# Substitutions in an antibody Fv against a pyridoxamine 5'-phosphate oxidase domain protein

The target is a pyridoxamine 5'-phosphate oxidase N-terminal domain-containing protein from Lactobacillaceae.

Target sequence: MTLFEEFIQAARGLVFVATAKDNQPSLRIMGFAADPAKPNVWYLVSQPDAAKLVDLAANDQVAVMTPLNENGARIESNQATMARSNKKWADVQEYFTNPVFAKNHPHADQEVLLELTIHSARLSAYAGDETVTFD

Starting Fv, with heavy (H:) and light (L:) chains each numbered sequentially: VH: QVQLQQPGAELVMPGASVKLSCKASGYIDPNDVSHWVKQRPGEGLEWIGEIVSILDKTNDNQKFKGKATLTVDKSSSTAYMQLSSLTSEDSAVYYCARVLYGVNYYVDSNYWGQGTSVTVSS VL: DIQMTQSPSSLSASLGGKVTITCKASQDIKKYLAWYQHKPGKGPRLLIHYASRLQPGIPSRFSGSGSGRDYSFSISNLEPVDIATYYCLQEPSADTFGAGTKLELK

A model of the two together, with the target as the first chain:
């Protein structure tokens, strides 16, 4: 397990996502699951009429930050993109093992499947910081 | 390592309220889900509800609406459940749990208290 | 609301043997099902998450499987420490425990 994958586990399946349109930022917390083969690719769902989808259609650049945990562990990036995924819900549903996600998204198969790609991130902890970059 | 401390027993009068505590002995991740579970003598486990600390959101068993109120005091790392309008049906052992769900594969942590035995005298 | 039907209510088995416990949900719970062990005087212990994912530190003689509405849990090579009551717990809608299965040794 890489250092980045250890930080993903520490994120507890939650991420703050900032989107923007016309110099107006918007922020929300979202549930996610990481692709086990490509850990810098995260899957999320959104209601079809959500304001974030309008933002993302205009600007796919996002900033992300995971919640702070007991070790001060955090992933943060403003070098990330979010767009509709080419995958189907059936292709990724087994990655979403957190029952809190299931309670919040009882009809996830009817939501818009989003794909977050992190190109570069800062991994912060009380013990120190590190930057990781992905192709 | 987290340990959850619950009072061993509470003796209470019918019609009263009681506030049960569940104190963590170490740092609690703000992403915790706190659960409460009831077990009457000779019966199985019954889920009461949960509270997700960072979201300040509860999910409750409808059977316990109006009976149980869940809160968390983040500064003292203590979860609380208040039981109101006590009757003999509320006499049970009440367990608390702190569950921290990981991403994809397993639960990162799952800690349970030893239970509080509530006896409603009548 | 989701009902869980757990079978059997009790089991009696020999050391070194194998037992299987089942839970049937009233609707598709999409593998959001956990298995717990509960011993008198102790809090419940999580064994299996997401139908089949064994928790760290739990012996590999414990296993779970299933999908949709139908789930099973097995203990092989039974040991005296396995004397307990076992519960399934469904999680995608307000959590519900099965009625439990009391395991005893012959």
């Amino acid at each position: 397990m890489t250092l980045f994958e250890e930080f993903i586990q520490a994120a507890r399946g939650l991420v703050f996502v900032a989107t923007a349109k016309d110099n107006q930022p918007s922020l929300r917390i979202m549930g996610f699951a990481a692709d086990p083969a490509k850990p810098n690719v995260w899957y999320l769902v959104s209601q079809p009429d959500a304001a974030k989808l309008v933002d993302l259609a205009a600007n796919d650049q996002v900033a992300v930050m995971t919640p702070l945990n007991e070790n001060g562990a955090r992933i943060e990036s403003n070098q990330a993109t979010m767009a509709r995924s080419n995958k189907k819900w059936a292709d990724v549903q087994e990655y979403f093992t957190n029952p809190v996600f299931a309670k919040n998204h009882p009809h996830a198969d009817q939501e818009v499947l989003l794909e977050l790609t992190i190109h570069s991130a800062r991994l912060s902890a009380y013990a120190g910081d590190e930057t990781v970059t992905f192709d | 390592q987290v340990q959850l401390q619950q009072p061993g027993a509470e003796l209470v009068m019918p019609g009263a309220s009681v506030k049960l505590s569940c104190k963590a002995s170490g740092y609690i991740d703000p992403n915790d889900v706190s659960h409460w579970v009831k077990q009457r003598p000779g019966e199985g486990l019954e889920w009461i509800g949960e509270i997700v600390s960072i979201l300040d959101k509860t999910n409750d068993n409808q059977k316990f609406k109006g009976k149980a109120t869940l809160t968390v005091d983040k500064s003292s790392s203590t979860a609380y459940m208040q039981l109101s309008s006590l009757t003999s049906e509320d006499s049970a052992v009440y367990y608390c749990a702190r569950v921290l769900y990981g991403v994809n594969y397993y639960v990162d942590s799952n800690y349970w208290g030893q239970g509080t035995s509530v006896t409603v005298s009548s | 609301d989701i009902q869980m039907t757990q079978s059997p209510s009790s089991l009696s088995a020999s050391l070194g043997g194998k037992v299987t416990i089942t839970c049937k949900a009233s609707q598709d719970i999409k593998k959001y099902l956990a298995w717990y062990q509960h011993k008198p005087g102790k809090g419940p212990r999580l064994l299996i998450h997401y139908a089949s994912r064994l928790q760290p530190g739990i012996p590999s003689r414990f296993s779970g499987s299933g999908s949709g509405r139908d789930y099973s849990f097995s203990i092989s090579n039974l040991e005296p420490v396995d004397i307990a009551t076992y519960y399934c717990l469904q999680e995608p809608s307000a959590d519900t425990f099965g009625a439990g299965t009391k395991l005893e040794l012959k």

All structures and binding outcomes here are computed rather than measured.

## Trial 1: H:G102W, L:Y32M and L:P92W

L:Y32 in CDR-L1 lies along target F96, T97, N98, P99 and A102 and hydrogen-bonds to the F96 backbone. H:G102 in CDR-H3 grazes target Q9 and N98, while L:P92 in CDR-L3 grazes A102 and K103. Once these substitutions are in the sequence, predicted affinity is far lower, so the starting design remains the parent, the best design so far.

No reliable bound structure emerges. Losing the tyrosine's broad contact or crowding the interface with tryptophans could be responsible, but the effects cannot be separated.

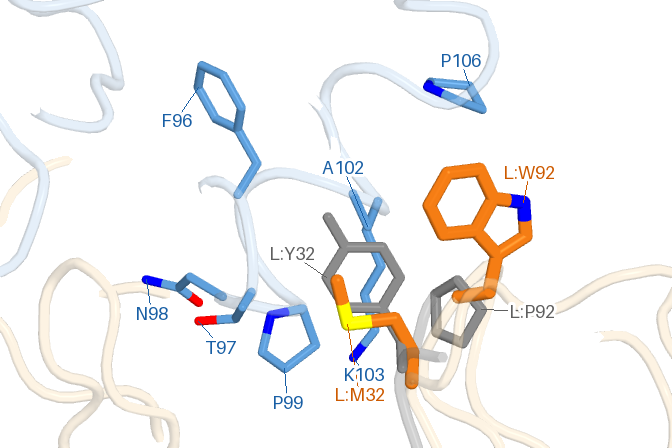
L:Y32M and L:P92W near target F96 to P99, A102 and K103, with old side chains gray, new ones orange and target residues blue. These views use one predicted model apiece and draw its polar contacts as dashes; the text goes by what most predictions agree on, which may be fewer bonds.

## Trial 2: H:I54P

H:I54 in CDR-H2 only brushes target L14. Put simply, H:I54P is predicted to make this binder stick about as tightly as before, and the parent stays.

Proline makes no lasting contact with the target, which suggests that the isoleucine contributes little in this parent.

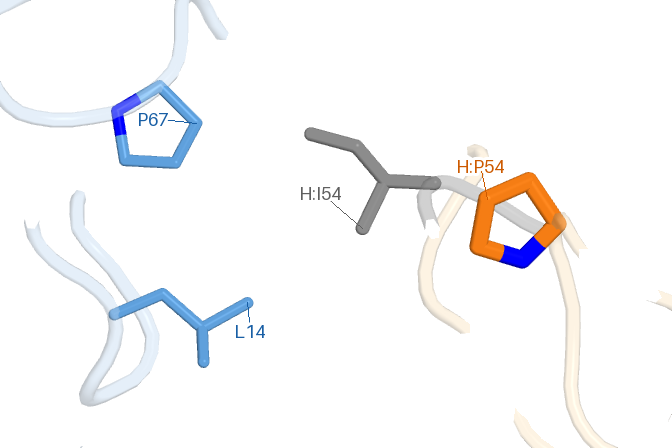
H:I54P beside target L14 and P67.

## Trial 3: H:V103I

H:V103 in CDR-H3 nestles against target I8, R12 and F32, and its backbone hydrogen-bonds to Q9. According to the prediction, H:V103I makes the binder worse at holding the target, so the parent is unchanged.

Isoleucine keeps the hydrogen bond and the I8 and F32 contacts. It adds packing with Q9, G13 and A33 but loses R12. The extra carbon may alter how the loop sits, though the contacts alone do not explain the drop.

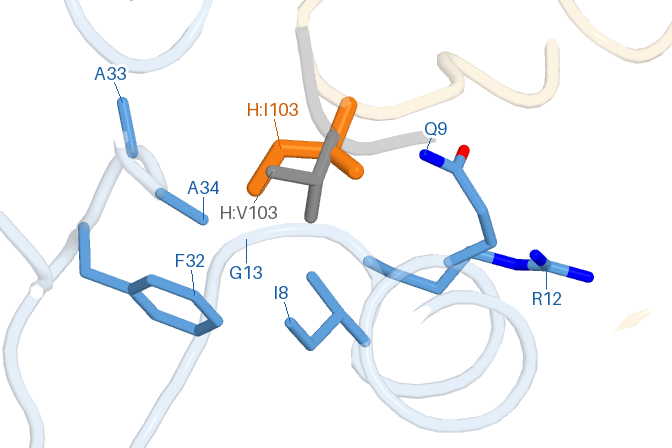
H:V103I among target I8, Q9, R12, G13, F32 and A33.

## Trial 4: H:V103F and L:Y50T

H:V103 sits against target I8, R12 and F32, and L:Y50 in CDR-L2 rests on target T97. Computed binding affinity following these substitutions turns out lower, and neither is kept.

Phenylalanine contacts only Q9, and threonine has no stable partner. H:Y101 gains a backbone hydrogen bond to target R12 and H:Y105 settles against T97, but the salt bridges from H:D29 to R12 and from L:K31 to E94 disappear. The phenyl ring may be too large for the valine's niche, although removing L:Y50 could also matter.

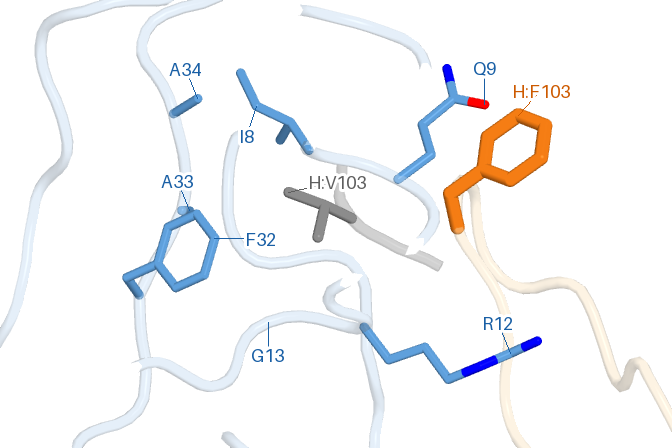
H:V103F with target I8, Q9, R12 and F32.

## Trial 5: H:Y101F

H:Y101 in CDR-H3 covers target N98, P99 and V100. Once H:Y101F is in the sequence, affinity is expected to be essentially unchanged, and the parent keeps its tyrosine.

Phenylalanine still lies against N98 and P99 but lets go of V100. The ring probably does the useful work, with the hydroxyl adding little.

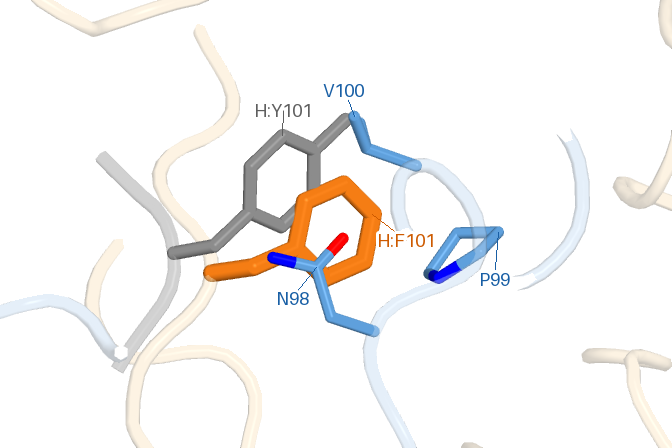
H:Y101F beside target N98, P99 and V100.

## Trial 6: H:V103A, L:R53Q and L:E91F

H:V103 occupies the niche formed by target I8, R12 and F32. L:R53 in CDR-L2 skims target E94 and T97, and L:E91 in CDR-L3 leans on P99. Put simply, these substitutions make the modelled binder stick less tightly, and they are dropped.

Alanine retains only I8 and the backbone bond to Q9. Glutamine still skims T97, and phenylalanine still meets P99. Elsewhere, L:K31 loses its salt bridge to E94, and L:Y32 loses T97 and N98. An underfilled niche and a loosened light chain are both plausible causes.

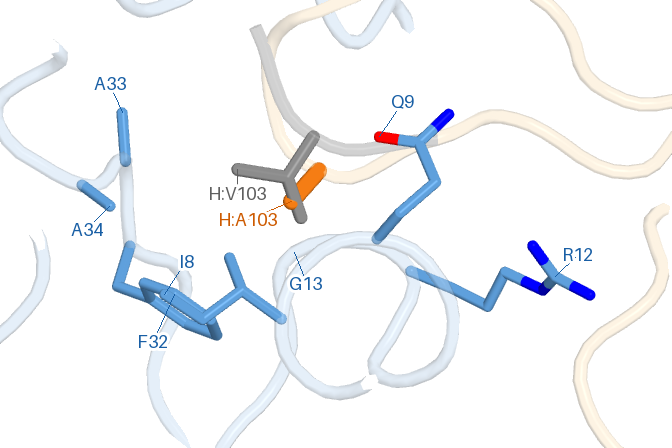
H:V103A with target I8, Q9, R12 and F32.

## Trial 7: H:Y101K and H:G102N

The H:Y101 ring spans target N98 to V100, and neighboring H:G102 lightly touches Q9 and N98. According to the prediction, this pair makes the binder far worse at holding the target, so the parent stands.

The complex is too uncertain to assign contacts. Lysine lacks a flat ring to lay against P99, and asparagine may not fit where glycine does, so either could be to blame.

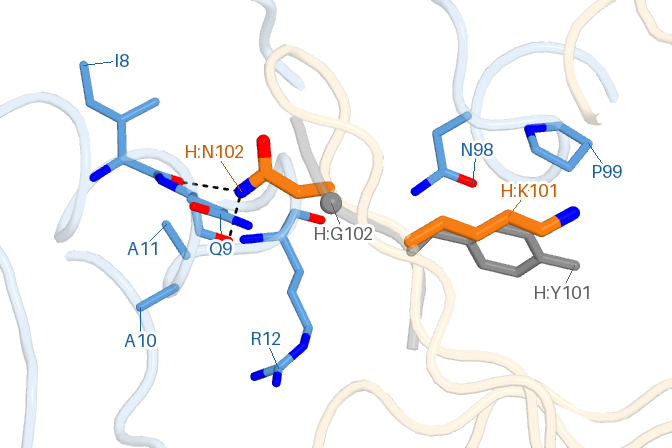
H:Y101K and H:G102N near target I8 to R12, N98 and P99.

## Trial 8: H:N31F and H:S53P

H:N31 in CDR-H1 rests against target R12, while H:S53 in CDR-H2 has no consistent target contact. Predicted affinity following these substitutions turns out about the same, and neither is carried forward.

Phenylalanine reaches target L14 and P67, and proline stays out of contact. H:D29 gains packing with R12 and L:Y50 bonds to the Q93 backbone, but H:D108 loses its salt bridge to R12. The gains and losses may simply cancel.

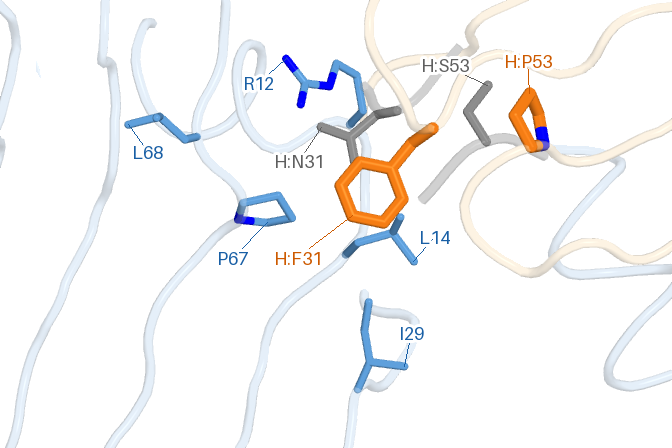
H:N31F and H:S53P near target R12, L14, I29 and P67.

## Trial 9: H:D29S and H:Y105F

H:D29 in CDR-H1 forms a salt bridge with target R12, and H:Y105 in CDR-H3 brushes Q9, P36 and T97. Once both substitutions are in the sequence, computed affinity is about unchanged, and the parent is retained.

Serine just reaches target E70, phenylalanine just reaches T97, and H:V103 loses its R12 contact. The salt bridge appears dispensable here, perhaps because H:D108 also pairs with that arginine.

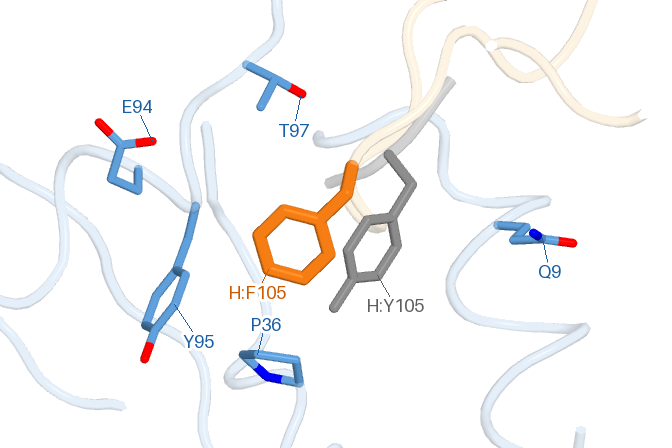
H:Y105F near target Q9, P36 and T97.

## Trial 10: H:N104R

H:N104 in CDR-H3 hydrogen-bonds to the backbone of target A34. Put simply, H:N104R is predicted to make this binder stick less tightly, so asparagine stays.

Arginine loses that bond and makes only glancing contact with target E5, P36 and T97. A short amide probably places its hydrogen-bonding group at a distance that the long arginine overshoots.

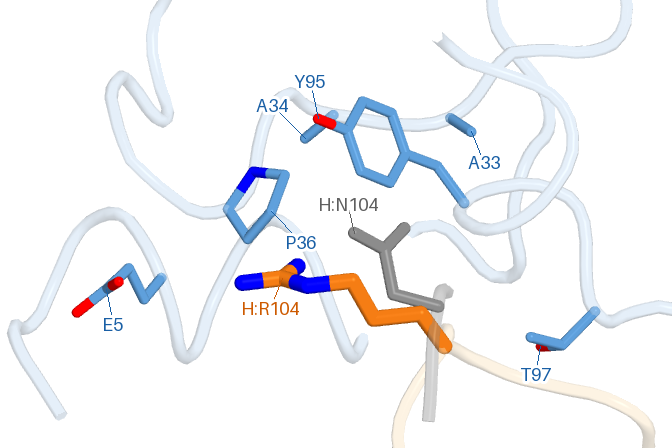
H:N104R with target E5, A34, P36 and T97.

## Trial 11: H:V103I and L:P92Y

H:V103 contacts target I8, R12 and F32, whereas L:P92 only skims A102 and K103. According to the prediction, these substitutions make the binder better at holding the target, and this design becomes the parent.

Tyrosine presses against target A102 and hydrogen-bonds to the P106 backbone. Isoleucine touches I8, Q9, R12, G13 and F32. Because H:V103I alone is unfavorable in trial 3, the gain points to L:P92Y, either directly or by helping the isoleucine settle. Tyrosine offers reach and a hydrogen-bond donor that proline lacks.

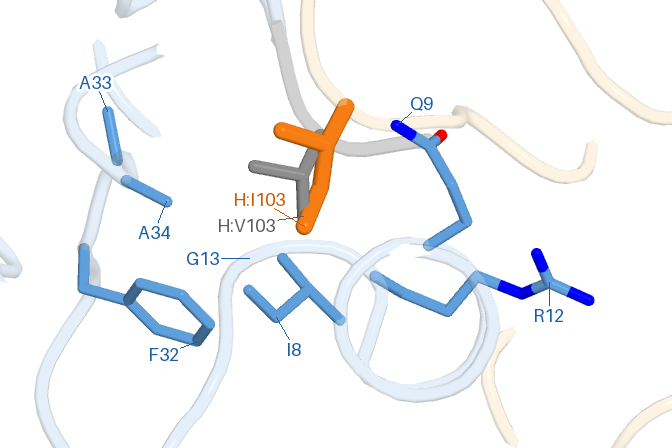
H:V103I among target I8, Q9, R12, G13 and F32.

## Trial 12: H:I103T

The parent's H:I103 lies against target I8, Q9, R12, G13 and F32, hydrogen-bonding only through its backbone. Modelled binding affinity following H:I103T turns out higher, making this the new parent.

Threonine stays against I8, G13 and F32, while its hydroxyl is placed to hydrogen-bond with the backbone of I8, R12 and G13. Target Q9 gains bonds to the backbones of H:T103, H:N104 and H:Y106, and to the H:D108 side chain. The niche seems to be partly polar, suiting a residue with valine's shape that can also satisfy backbone groups.

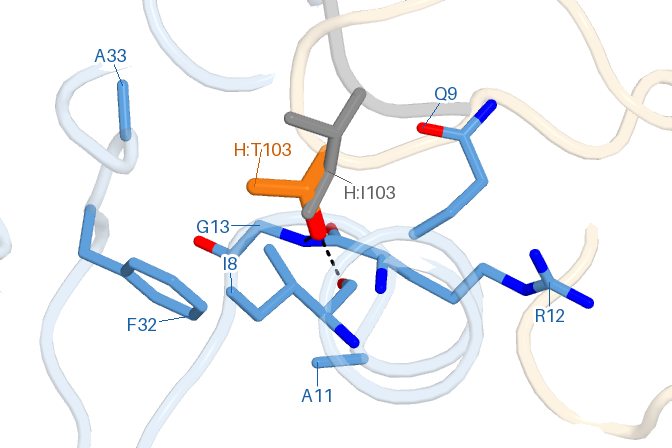
H:I103T among target I8, Q9, R12, G13 and F32.

## Trial 13: H:I54Y

In this parent, H:I54 sits against target L14 and P67. Once H:I54Y is in the sequence, expected affinity is about the same, and isoleucine is kept.

Tyrosine retains L14 and trades P67 for target V100. Together with the proline result, this suggests a tolerant position.

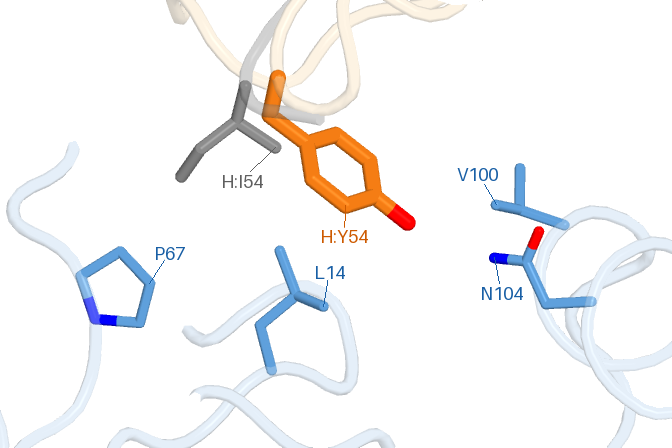
H:I54Y near target L14, P67 and V100.

## Trial 14: H:T103A, H:Y106D and L:A94G

H:T103 bonds to the target backbone at I8, R12 and G13, and the backbone of H:Y106 in CDR-H3 bonds to Q9. L:A94 in CDR-L3 grazes target K103. Put simply, these substitutions are predicted to make the binder stick less tightly, and they are discarded.

The binder shifts on the target. H:A103 now meets F32, A33 and F96, with backbone bonds to T97 and N98. Aspartate only brushes T97, glycine has no lasting contact, and H:Y101 leaves N98 and P99. Losing the threonine hydroxyl may unseat the loop, but the other substitutions could contribute.

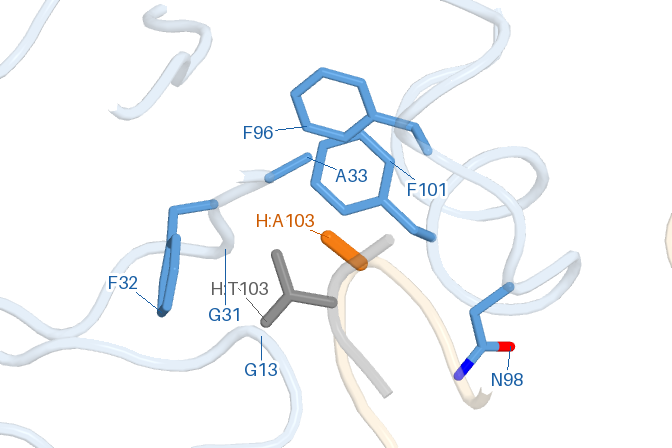
H:T103A, with the old binder overlaid on the new pose, near target G13, F32, A33, F96 and N98.

## Trial 15: H:K57Y, H:L100V and H:G102S

H:K57 in CDR-H2 hydrogen-bonds to target N104. In CDR-H3, H:L100 skims target R12, and H:G102 skims Q9, R12 and N98. According to the prediction, these substitutions make the binder better at holding the target, and all are kept.

Tyrosine preserves the bond to target N104 and adds packing there. Valine settles against R12, and serine both touches and hydrogen-bonds to Q9. Q9 also gains a bond from H:N104 while losing those from H:Y106 and H:D108. A closer fit probably helps, but no single substitution can take the credit.

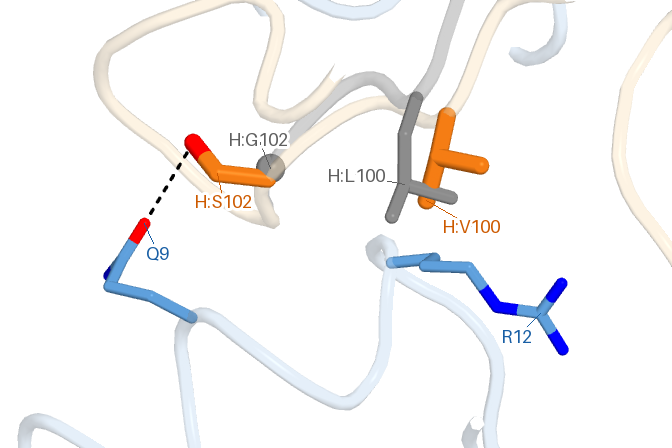
H:G102S and H:L100V beside target Q9 and R12.

## The resulting design and what the target favors

The best design comes from trial 15 and carries H:K57Y, H:L100V, H:G102S, H:V103T and L:P92Y. It is predicted to bind far better than the start, with a confidently modelled interface.

Final sequence: VH: QVQLQQPGAELVMPGASVKLSCKASGYIDPNDVSHWVKQRPGEGLEWIGEIVSILDYTNDNQKFKGKATLTVDKSSSTAYMQLSSLTSEDSAVYYCARVVYSTNYYVDSNYWGQGTSVTVSS VL: DIQMTQSPSSLSASLGGKVTITCKASQDIKKYLAWYQHKPGKGPRLLIHYASRLQPGIPSRFSGSGSGRDYSFSISNLEPVDIATYYCLQEYSADTFGAGTKLELK

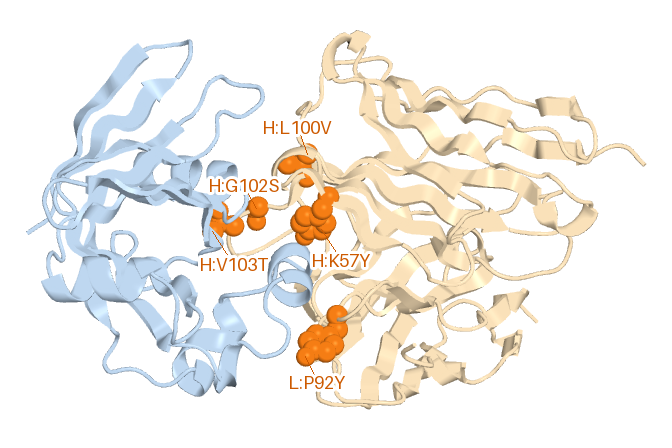
The final complex, with the target pale blue, the binder pale orange and side chains that differ from the start as orange spheres.

The predictions favor a CDR-H3 that fits closely against target I8 to G13 and F32 using small polar side chains. The clearest preferences are threonine at H:103 and asparagine at H:104, both bonding to target backbone. H:S102, H:V100 and H:Y57 are favored as a group.

Along target F96 to P106, the predictions favor aromatic rings: L:Y32, tyrosine or phenylalanine at H:101, and tyrosine at L:92. Salt bridges flank this patch, from L:K31 to target E94 and from H:E50 and L:D95 to target K103, though none is tested directly. H:54 tolerates varied side chains.

The predictions argue against arginine at H:104 and against simply adding hydrophobic bulk at H:103. Alanine at H:103, residues larger than serine at H:102, and loss of the ring at L:32, L:50 or H:101 also look worth avoiding, although that evidence comes only from combined substitutions.